Interviewer: The target is a glyoxalase/bleomycin resistance protein/dioxygenase from Burkholderia.

Target sequence: MHQMIFVNLPVADLPRAKAFYVGLGYEVVPAYTTGQRACIRISDAIFAMLLERPFFQTFTGKTVVEPATHVQVLPCLSCDSRAEVDSVVAKARAAGGTVPRQPQVYPGMYSHDFADPDGHEWGLICVEQQAATQGPAS

Starting minibinder: SRERRRLESMLRWARRVRAEFQRELERTLAELAAGEGDPDEKRALARRLRNAMGYLANMIYKLKRQLAQQ

Here is the predicted structure of the unmutated complex.
């Protein structure tokens, strides 16, 4: 059984990228952070590894994506409430990210997204279990 | 038991909502293919619905395991 995921992201400016994820309220993990990479703890099981592009390139013979114009992956994080979704998006905007779209309000779902300064996109979803504390009628 | 009935109610809710999201996803993809409306907004909606359905699929999996242990 797997315990953790580490998502490796190429970044153009490591101090800038690190400051962004700290601005979202995530912790830097010092034991896995150097001058060429930073480990960001998003949760106990979810980590983002921010690697300067030349360092990222040392681990693959493939072309490293430029996230401003090409997509690597579109990860999505679950949130426990609409307030959490909105809080993360507000922090992302304040920390220098972009918010390309409005939130989606749909019955049973509240969803939003942001992009970091390098252009990596993250989705956020809240499936609205709190509106149905006992579950809806069958 | 009360716990079993709660889990069964949650499972029915999660299945119903996932089915509703599937129908909306199908509609959204059909509209996108037909060139209707704003394609960027429809792509975003489709992606958000797929993510929500993934969350519900995991919830359904966990609820079925919990019910099997009742």

Designer: Every structure and binding verdict here comes from a computed prediction, not a measurement.

Interviewer: In what direction, if any, does the binder swap R16Q move binding?

Designer: Predicted binding stays put. Neither arginine nor glutamine at this helix 1 position keeps in contact with the target. The start remains the working design.

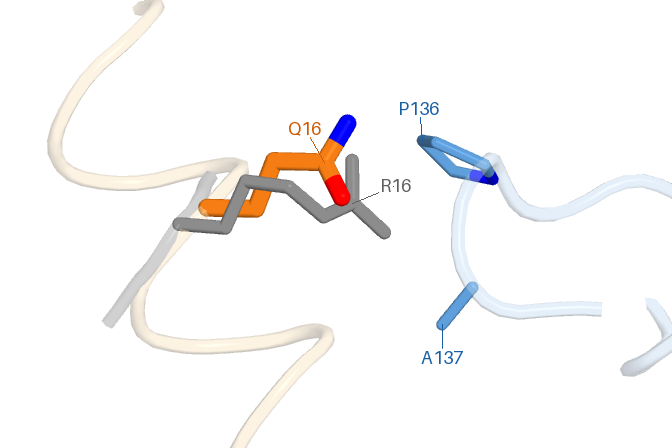
R16Q, with the old side chain in gray, the new one in orange and target residues P136 and A137 in blue. Only one of the repeated predictions is pictured each time, with dashes for its possible hydrogen bonds; the text goes by what most predictions agree on, which may be fewer bonds.

Interviewer: Is the N51Q variant predicted to bind more strongly?

Designer: No, it appears comparable, so N51 stays. Either amide reaches from helix 2 to the target's C76. Elsewhere, binder E24 and R48 lose hydrogen bonds, while A44 and R48 gain packing.

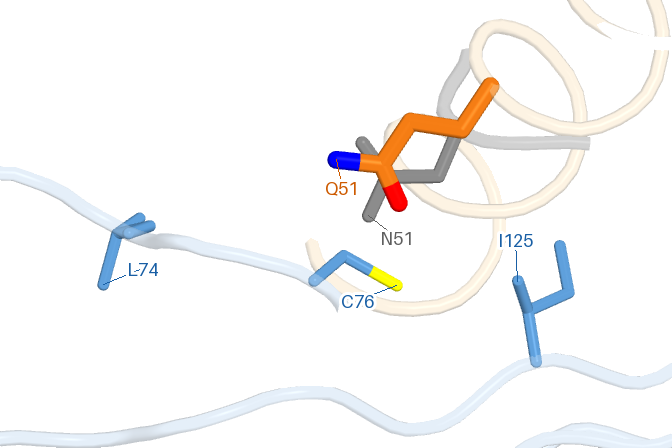
N51Q beside target L74, C76 and I125.

Interviewer: Might R12E be expected to bind more poorly?

Designer: No, binding should be similar. The charge reverses on helix 1, but neither residue has a lasting target contact. The swap is left out.

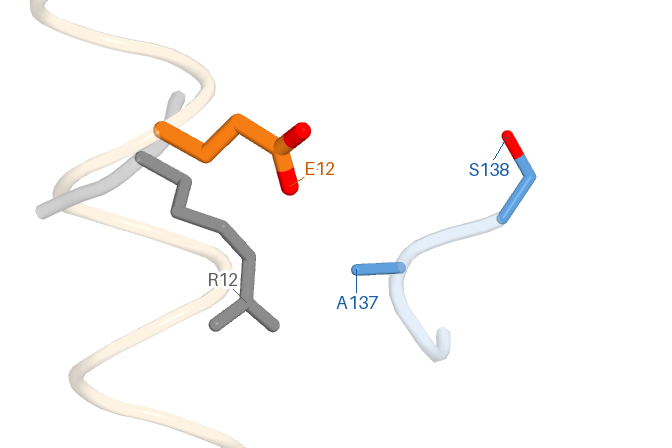
R12E with target A137 and S138.

Interviewer: Predict which way F21I shifts affinity.

Designer: Neither way; predicted affinity is about the same, and F21 stays. On helix 1, phenylalanine lies against target Y106, G108 and M109, whereas isoleucine reaches only M109. New salt bridges, from binder E41 to target R101 and binder R47 to target D113, may compensate.

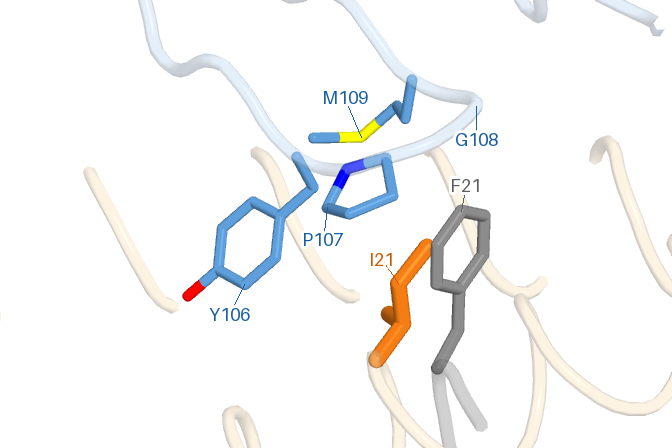
F21I with target Y106, G108 and M109.

Interviewer: Compare F21M with the working design: which binds more tightly?

Designer: The working design, by a wide predicted margin. The variant has no reliable placement on the target, so what becomes of the ring's contacts is unknown. Since isoleucine is tolerated, side-chain shape may matter more than aromaticity.

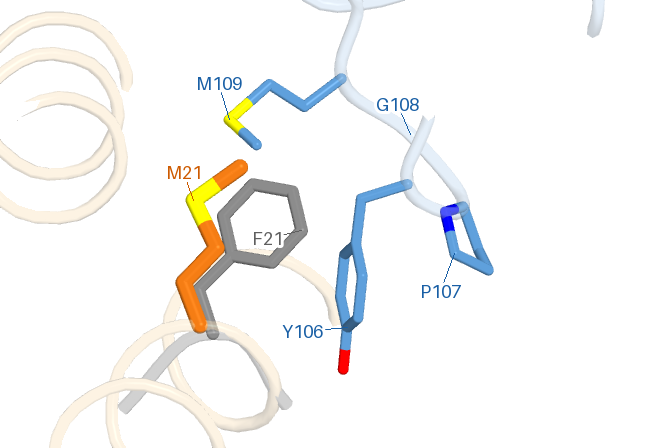
F21M laid onto the earlier design's pose, near target Y106, G108 and M109.

Interviewer: True or false: E41W+A52L makes a weaker binder.

Designer: True, it is predicted to be far weaker, with no trustworthy bound arrangement. Both swaps are on helix 2, where E41 grazes target R101 and A52 rests on target M109. Added bulk may spoil the fit, but neither swap can be singled out.

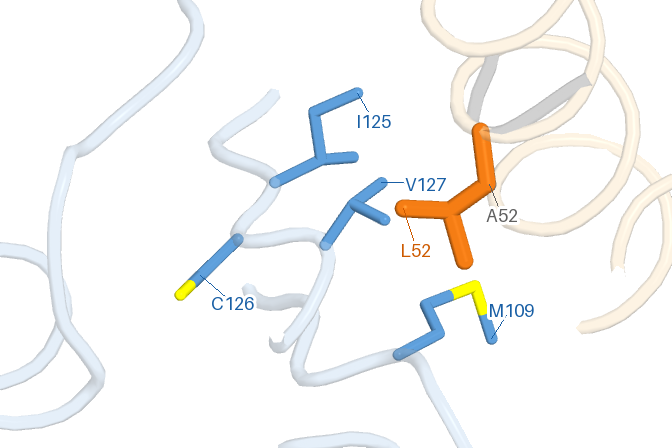
A52L laid onto the earlier design's pose, near target M109, I125 and V127.

Interviewer: Which way, if any, does M59K move binding?

Designer: Upward in the prediction, so it enters the working design. Methionine on helix 2 touches target Q129, while lysine has no consistent partner, and binder F21 loses contact with target Y106. The contacts don't explain this gain.

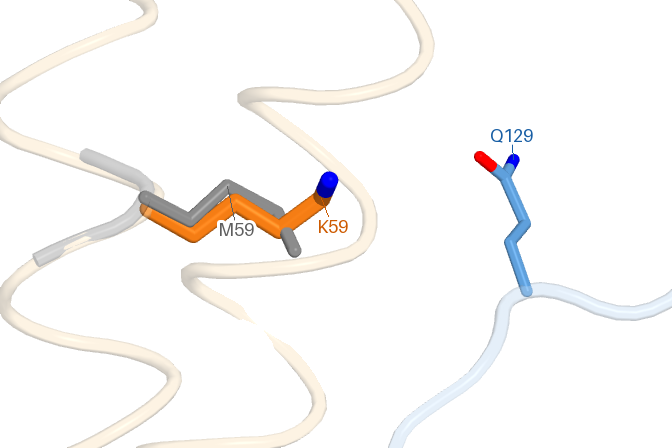
M59K beside target Q129.

Interviewer: Is A44L+R48N predicted to bind more strongly?

Designer: No, it appears comparable and isn't kept. On helix 2, position 44 trades target R101 for Q104. Binder R48 forms a salt bridge with target D113 and a hydrogen bond to the Q102 backbone; asparagine instead hydrogen-bonds to target Q104 and S111. The salt bridge therefore looks replaceable.

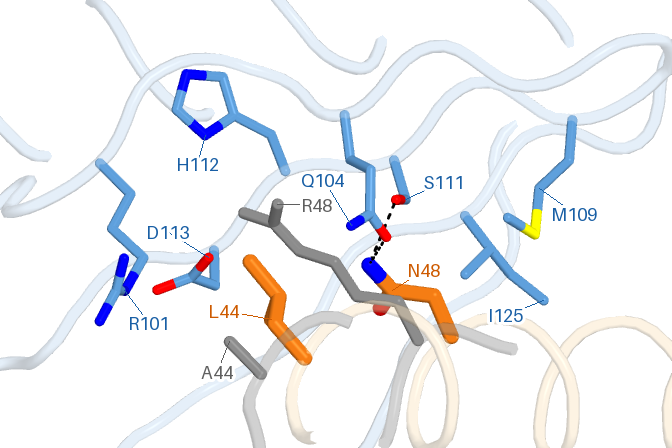
A44L+R48N with target R101, Q104, M109, S111 and D113.

Interviewer: Might R18F bind more poorly?

Designer: No, similar binding is expected, and R18 stays. Neither side chain at this helix 1 position engages the target, so the ring adds no interface packing.

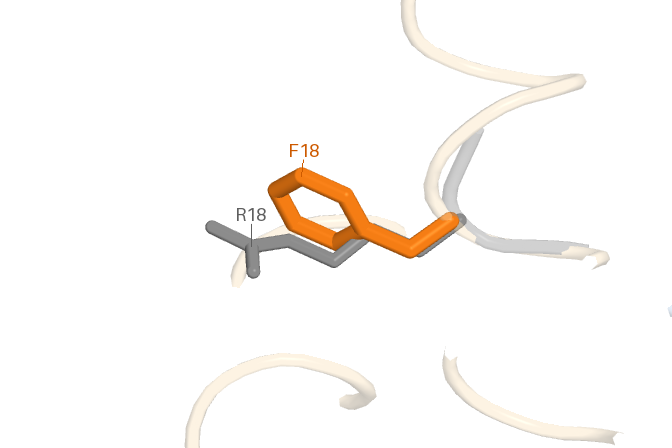
R18F, with no target residue near enough to draw.

Interviewer: Predict the direction in which W13T+A52E shifts affinity.

Designer: Downward; predicted affinity drops sharply, and the variant can't be placed with confidence. One swap removes the helix 1 ring that lies against target E128 and Q129. The other puts a charge where alanine meets the target's hydrophobic M109. Either or both could be responsible.

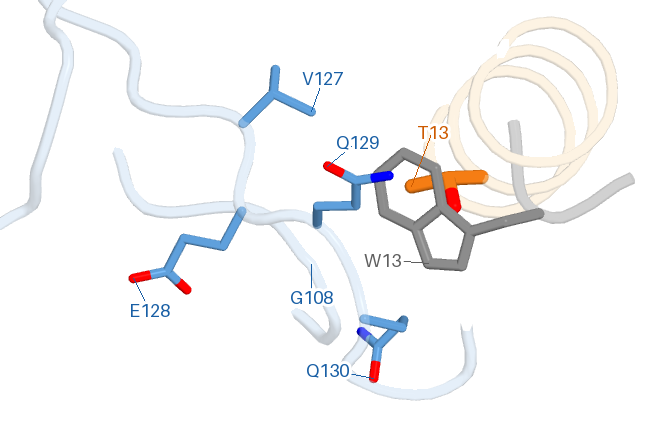
W13T with target V127, E128, Q129 and Q130.

Interviewer: Between A52I and the working design, which binds more tightly?

Designer: The working design is predicted to. Isoleucine adds target I125 and V127 to alanine's contact with M109, but the binder shifts, and its E24 and R48 lose hydrogen bonds. I infer that a small residue here lets helix 2 sit close, which matters more than extra contacts.

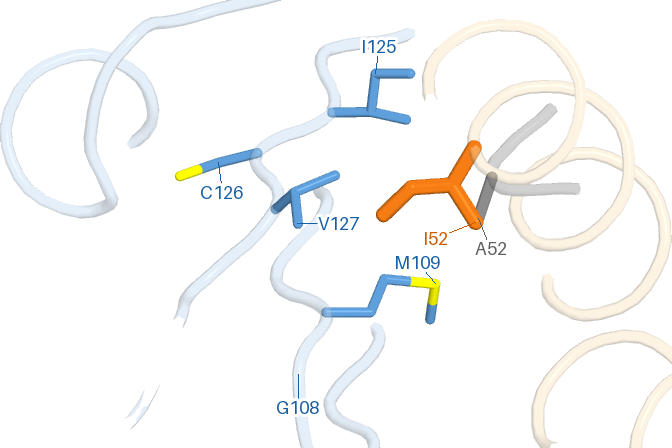
A52I against target M109, I125 and V127.

Interviewer: True or false: E24A weakens binding.

Designer: False; modelled binding barely shifts, and the swap isn't kept. On helix 1, alanine still touches target Y106 but lacks glutamate's hydrogen bond to it, while binder F21 regains contact with that tyrosine. The bond seems dispensable.

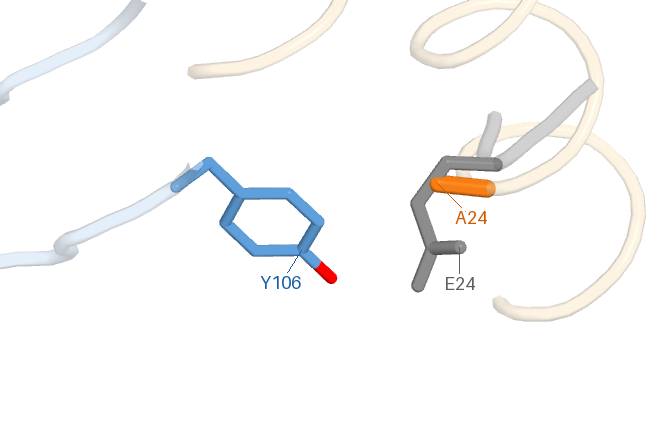
E24A beside target Y106.

Interviewer: In what direction, if any, does N51R move binding?

Designer: Steeply downward in the prediction. Asparagine sits against target C76, whereas the arginine variant has no dependable pose. As glutamine is tolerated, arginine's extra length or positive charge may be the problem.

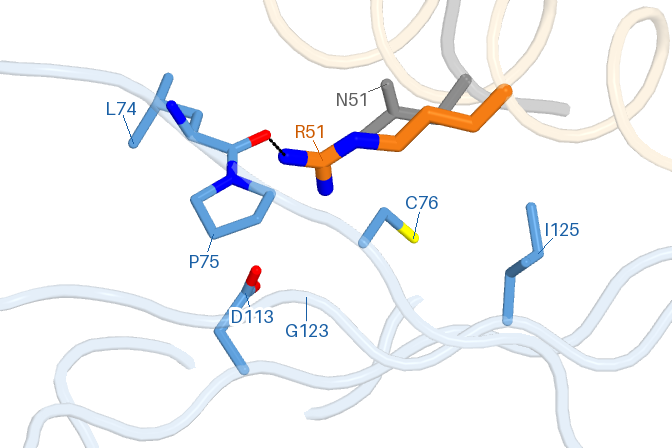
N51R with target L74, C76, D113 and I125.

Interviewer: Is Y55Q predicted to bind more strongly?

Designer: No, it appears to bind more weakly. This helix 2 tyrosine covers S78, I125 and V127 on the target's strands, and glutamine keeps only V127. A broad ring probably suits that largely hydrophobic surface better than a flexible amide.

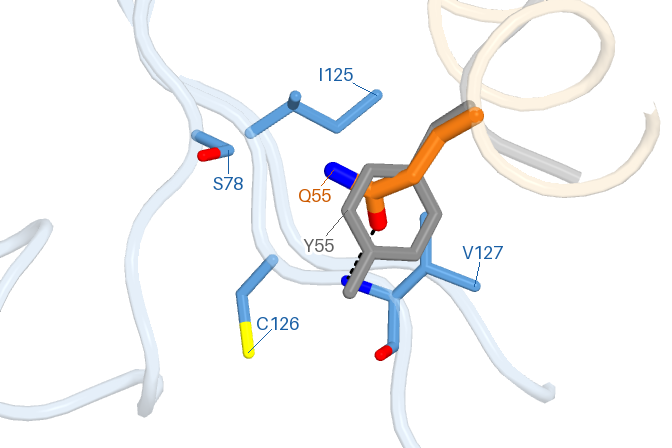
Y55Q over target S78, I125 and V127.

Interviewer: Might D40F+N51A be expected to bind more poorly?

Designer: Yes, poorer binding is expected. Little changes locally: position 40 on helix 2 still only brushes target R101, and position 51 still meets target C76. Binder A44, L45 and R48 lose contacts with target R101, Q104 and Q102 respectively. That may explain the drop, but doesn't show which swap causes it.

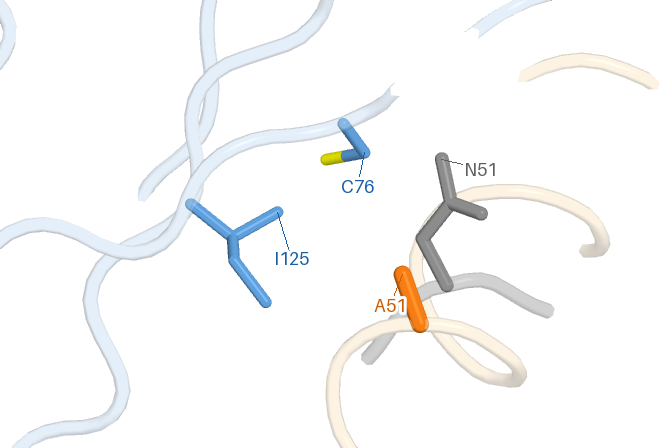
N51A beside target C76 and I125.

Interviewer: Predict how E24F+R47D shifts affinity.

Designer: Downward; affinity is expected to drop. Phenylalanine touches target Y106 without the hydrogen bond. On helix 2, aspartate loses arginine's packing against target L74 and its salt bridge to E121, and the binder shifts. An acid near the target's E121 could be unfavorable, though the pair leaves the cause open.

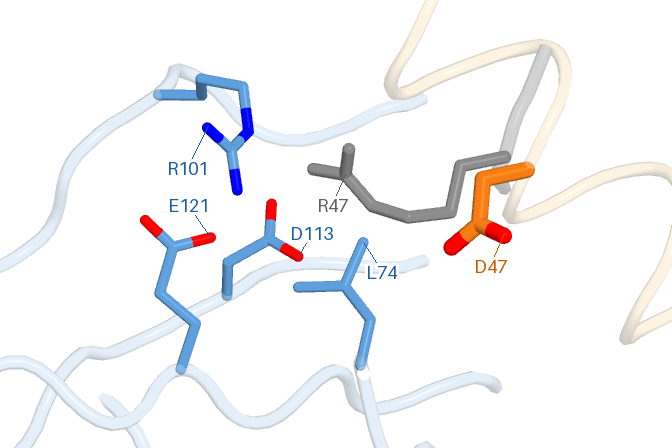
R47D with target L74, R101, D113 and E121.

Interviewer: Compare M10E+E24G with the working design: which binds more tightly?

Designer: The variant does in the prediction, so both helix 1 swaps are carried forward. Position 10 only skims target Q129, before and after. Glycine gives up the hydrogen bond and most contact with target Y106, while binder F21 and L49 gain packing against it. Glycine may make room for that ring, but its effect can't be separated from M10E's.

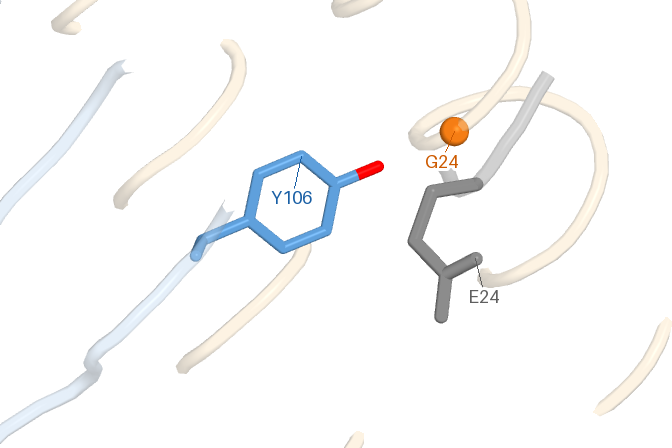
E24G beside target Y106.

Interviewer: True or false: R47Y+N51H makes a weaker binder.

Designer: False; computed binding hardly moves, and the pair is left out. Histidine keeps asparagine's contacts with target C76 and I125. Tyrosine loses arginine's contact with target L74, but also removes a positive charge near target R101, so those effects may offset each other.

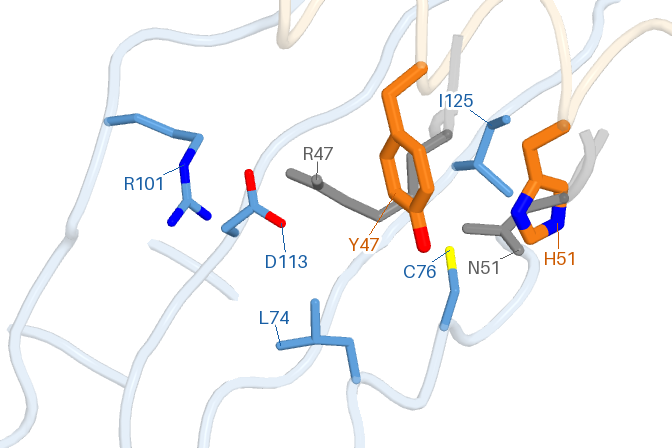
R47Y+N51H with target L74, C76, R101 and I125.

Interviewer: Which way, if any, does R48A move binding?

Designer: Upward in the prediction, and the swap is kept. Alanine retains packing against target Q104 and M109, while giving up S111, the Q102 hydrogen bond and the D113 salt bridge. It also removes a like charge near target R101. Meanwhile, binder S9 and W13 engage target Q130, and binder E20's backbone hydrogen-bonds to target Y106. Since asparagine also removes the charge, yet brings no gain alongside A44L, alanine's small size may matter too.

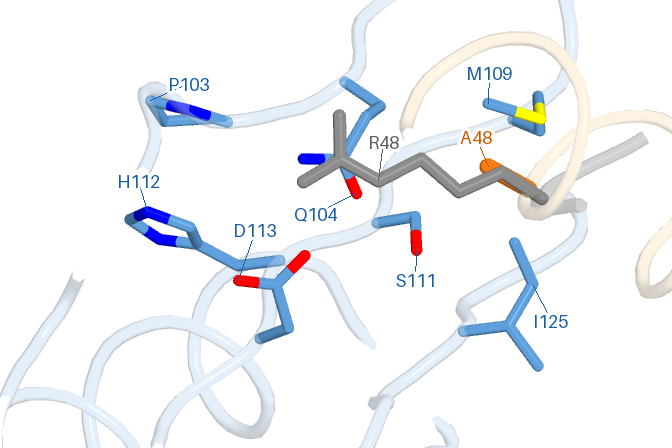
R48A with target Q104, M109, S111 and D113.

Interviewer: Which design comes out best overall?

Designer: The one carrying M10E+E24G+R48A+M59K. It is predicted to bind far better than the start, with a confidently modelled interface.

Its sequence: SRERRRLESELRWARRVRAEFQRGLERTLAELAAGEGDPDEKRALARALRNAMGYLANKIYKLKRQLAQQ

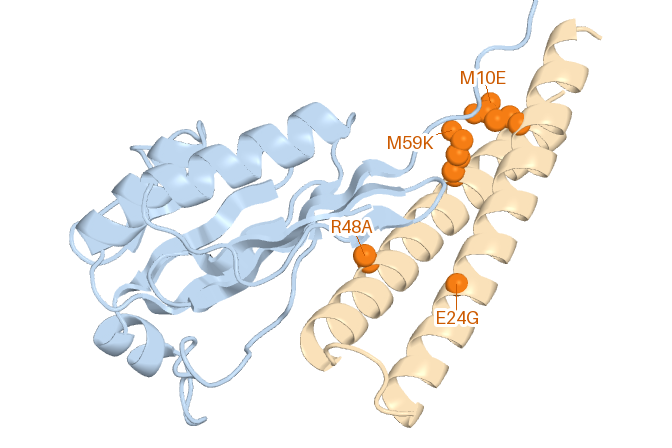
The final complex, with the target pale blue, the binder pale orange and the side chains that differ from the start as orange spheres.

Interviewer: What does this target want from a binder?

Designer: The predictions favor close packing against the target's Y106 loop and the strand surface around M109, I125 and V127. On binder helix 2, that means alanines at 48 and 52, supported by L45, L49 and L56, and a tyrosine at 55. Position 51, against target C76, accepts a medium-sized polar residue: asparagine, glutamine or, alongside R47Y, histidine. Lysine is favored over methionine at 59, and it hydrogen-bonds to target Q129 in the final model.

On helix 1, they favor phenylalanine or isoleucine at 21, and glycine at 24 together with glutamate at 10. Binder W13 covers the target loop from E128 to Q130, though its contribution is never isolated. Binder positions 12, 16 and 18 appear indifferent to the swaps tried.

The predictions argue against methionine at 21, arginine at 51, glutamine at 55 and larger side chains at 52. They also disfavor D40F+N51A and E24F+R47D as pairs. Here, a close fit appears to count for more than keeping every hydrogen bond or salt bridge.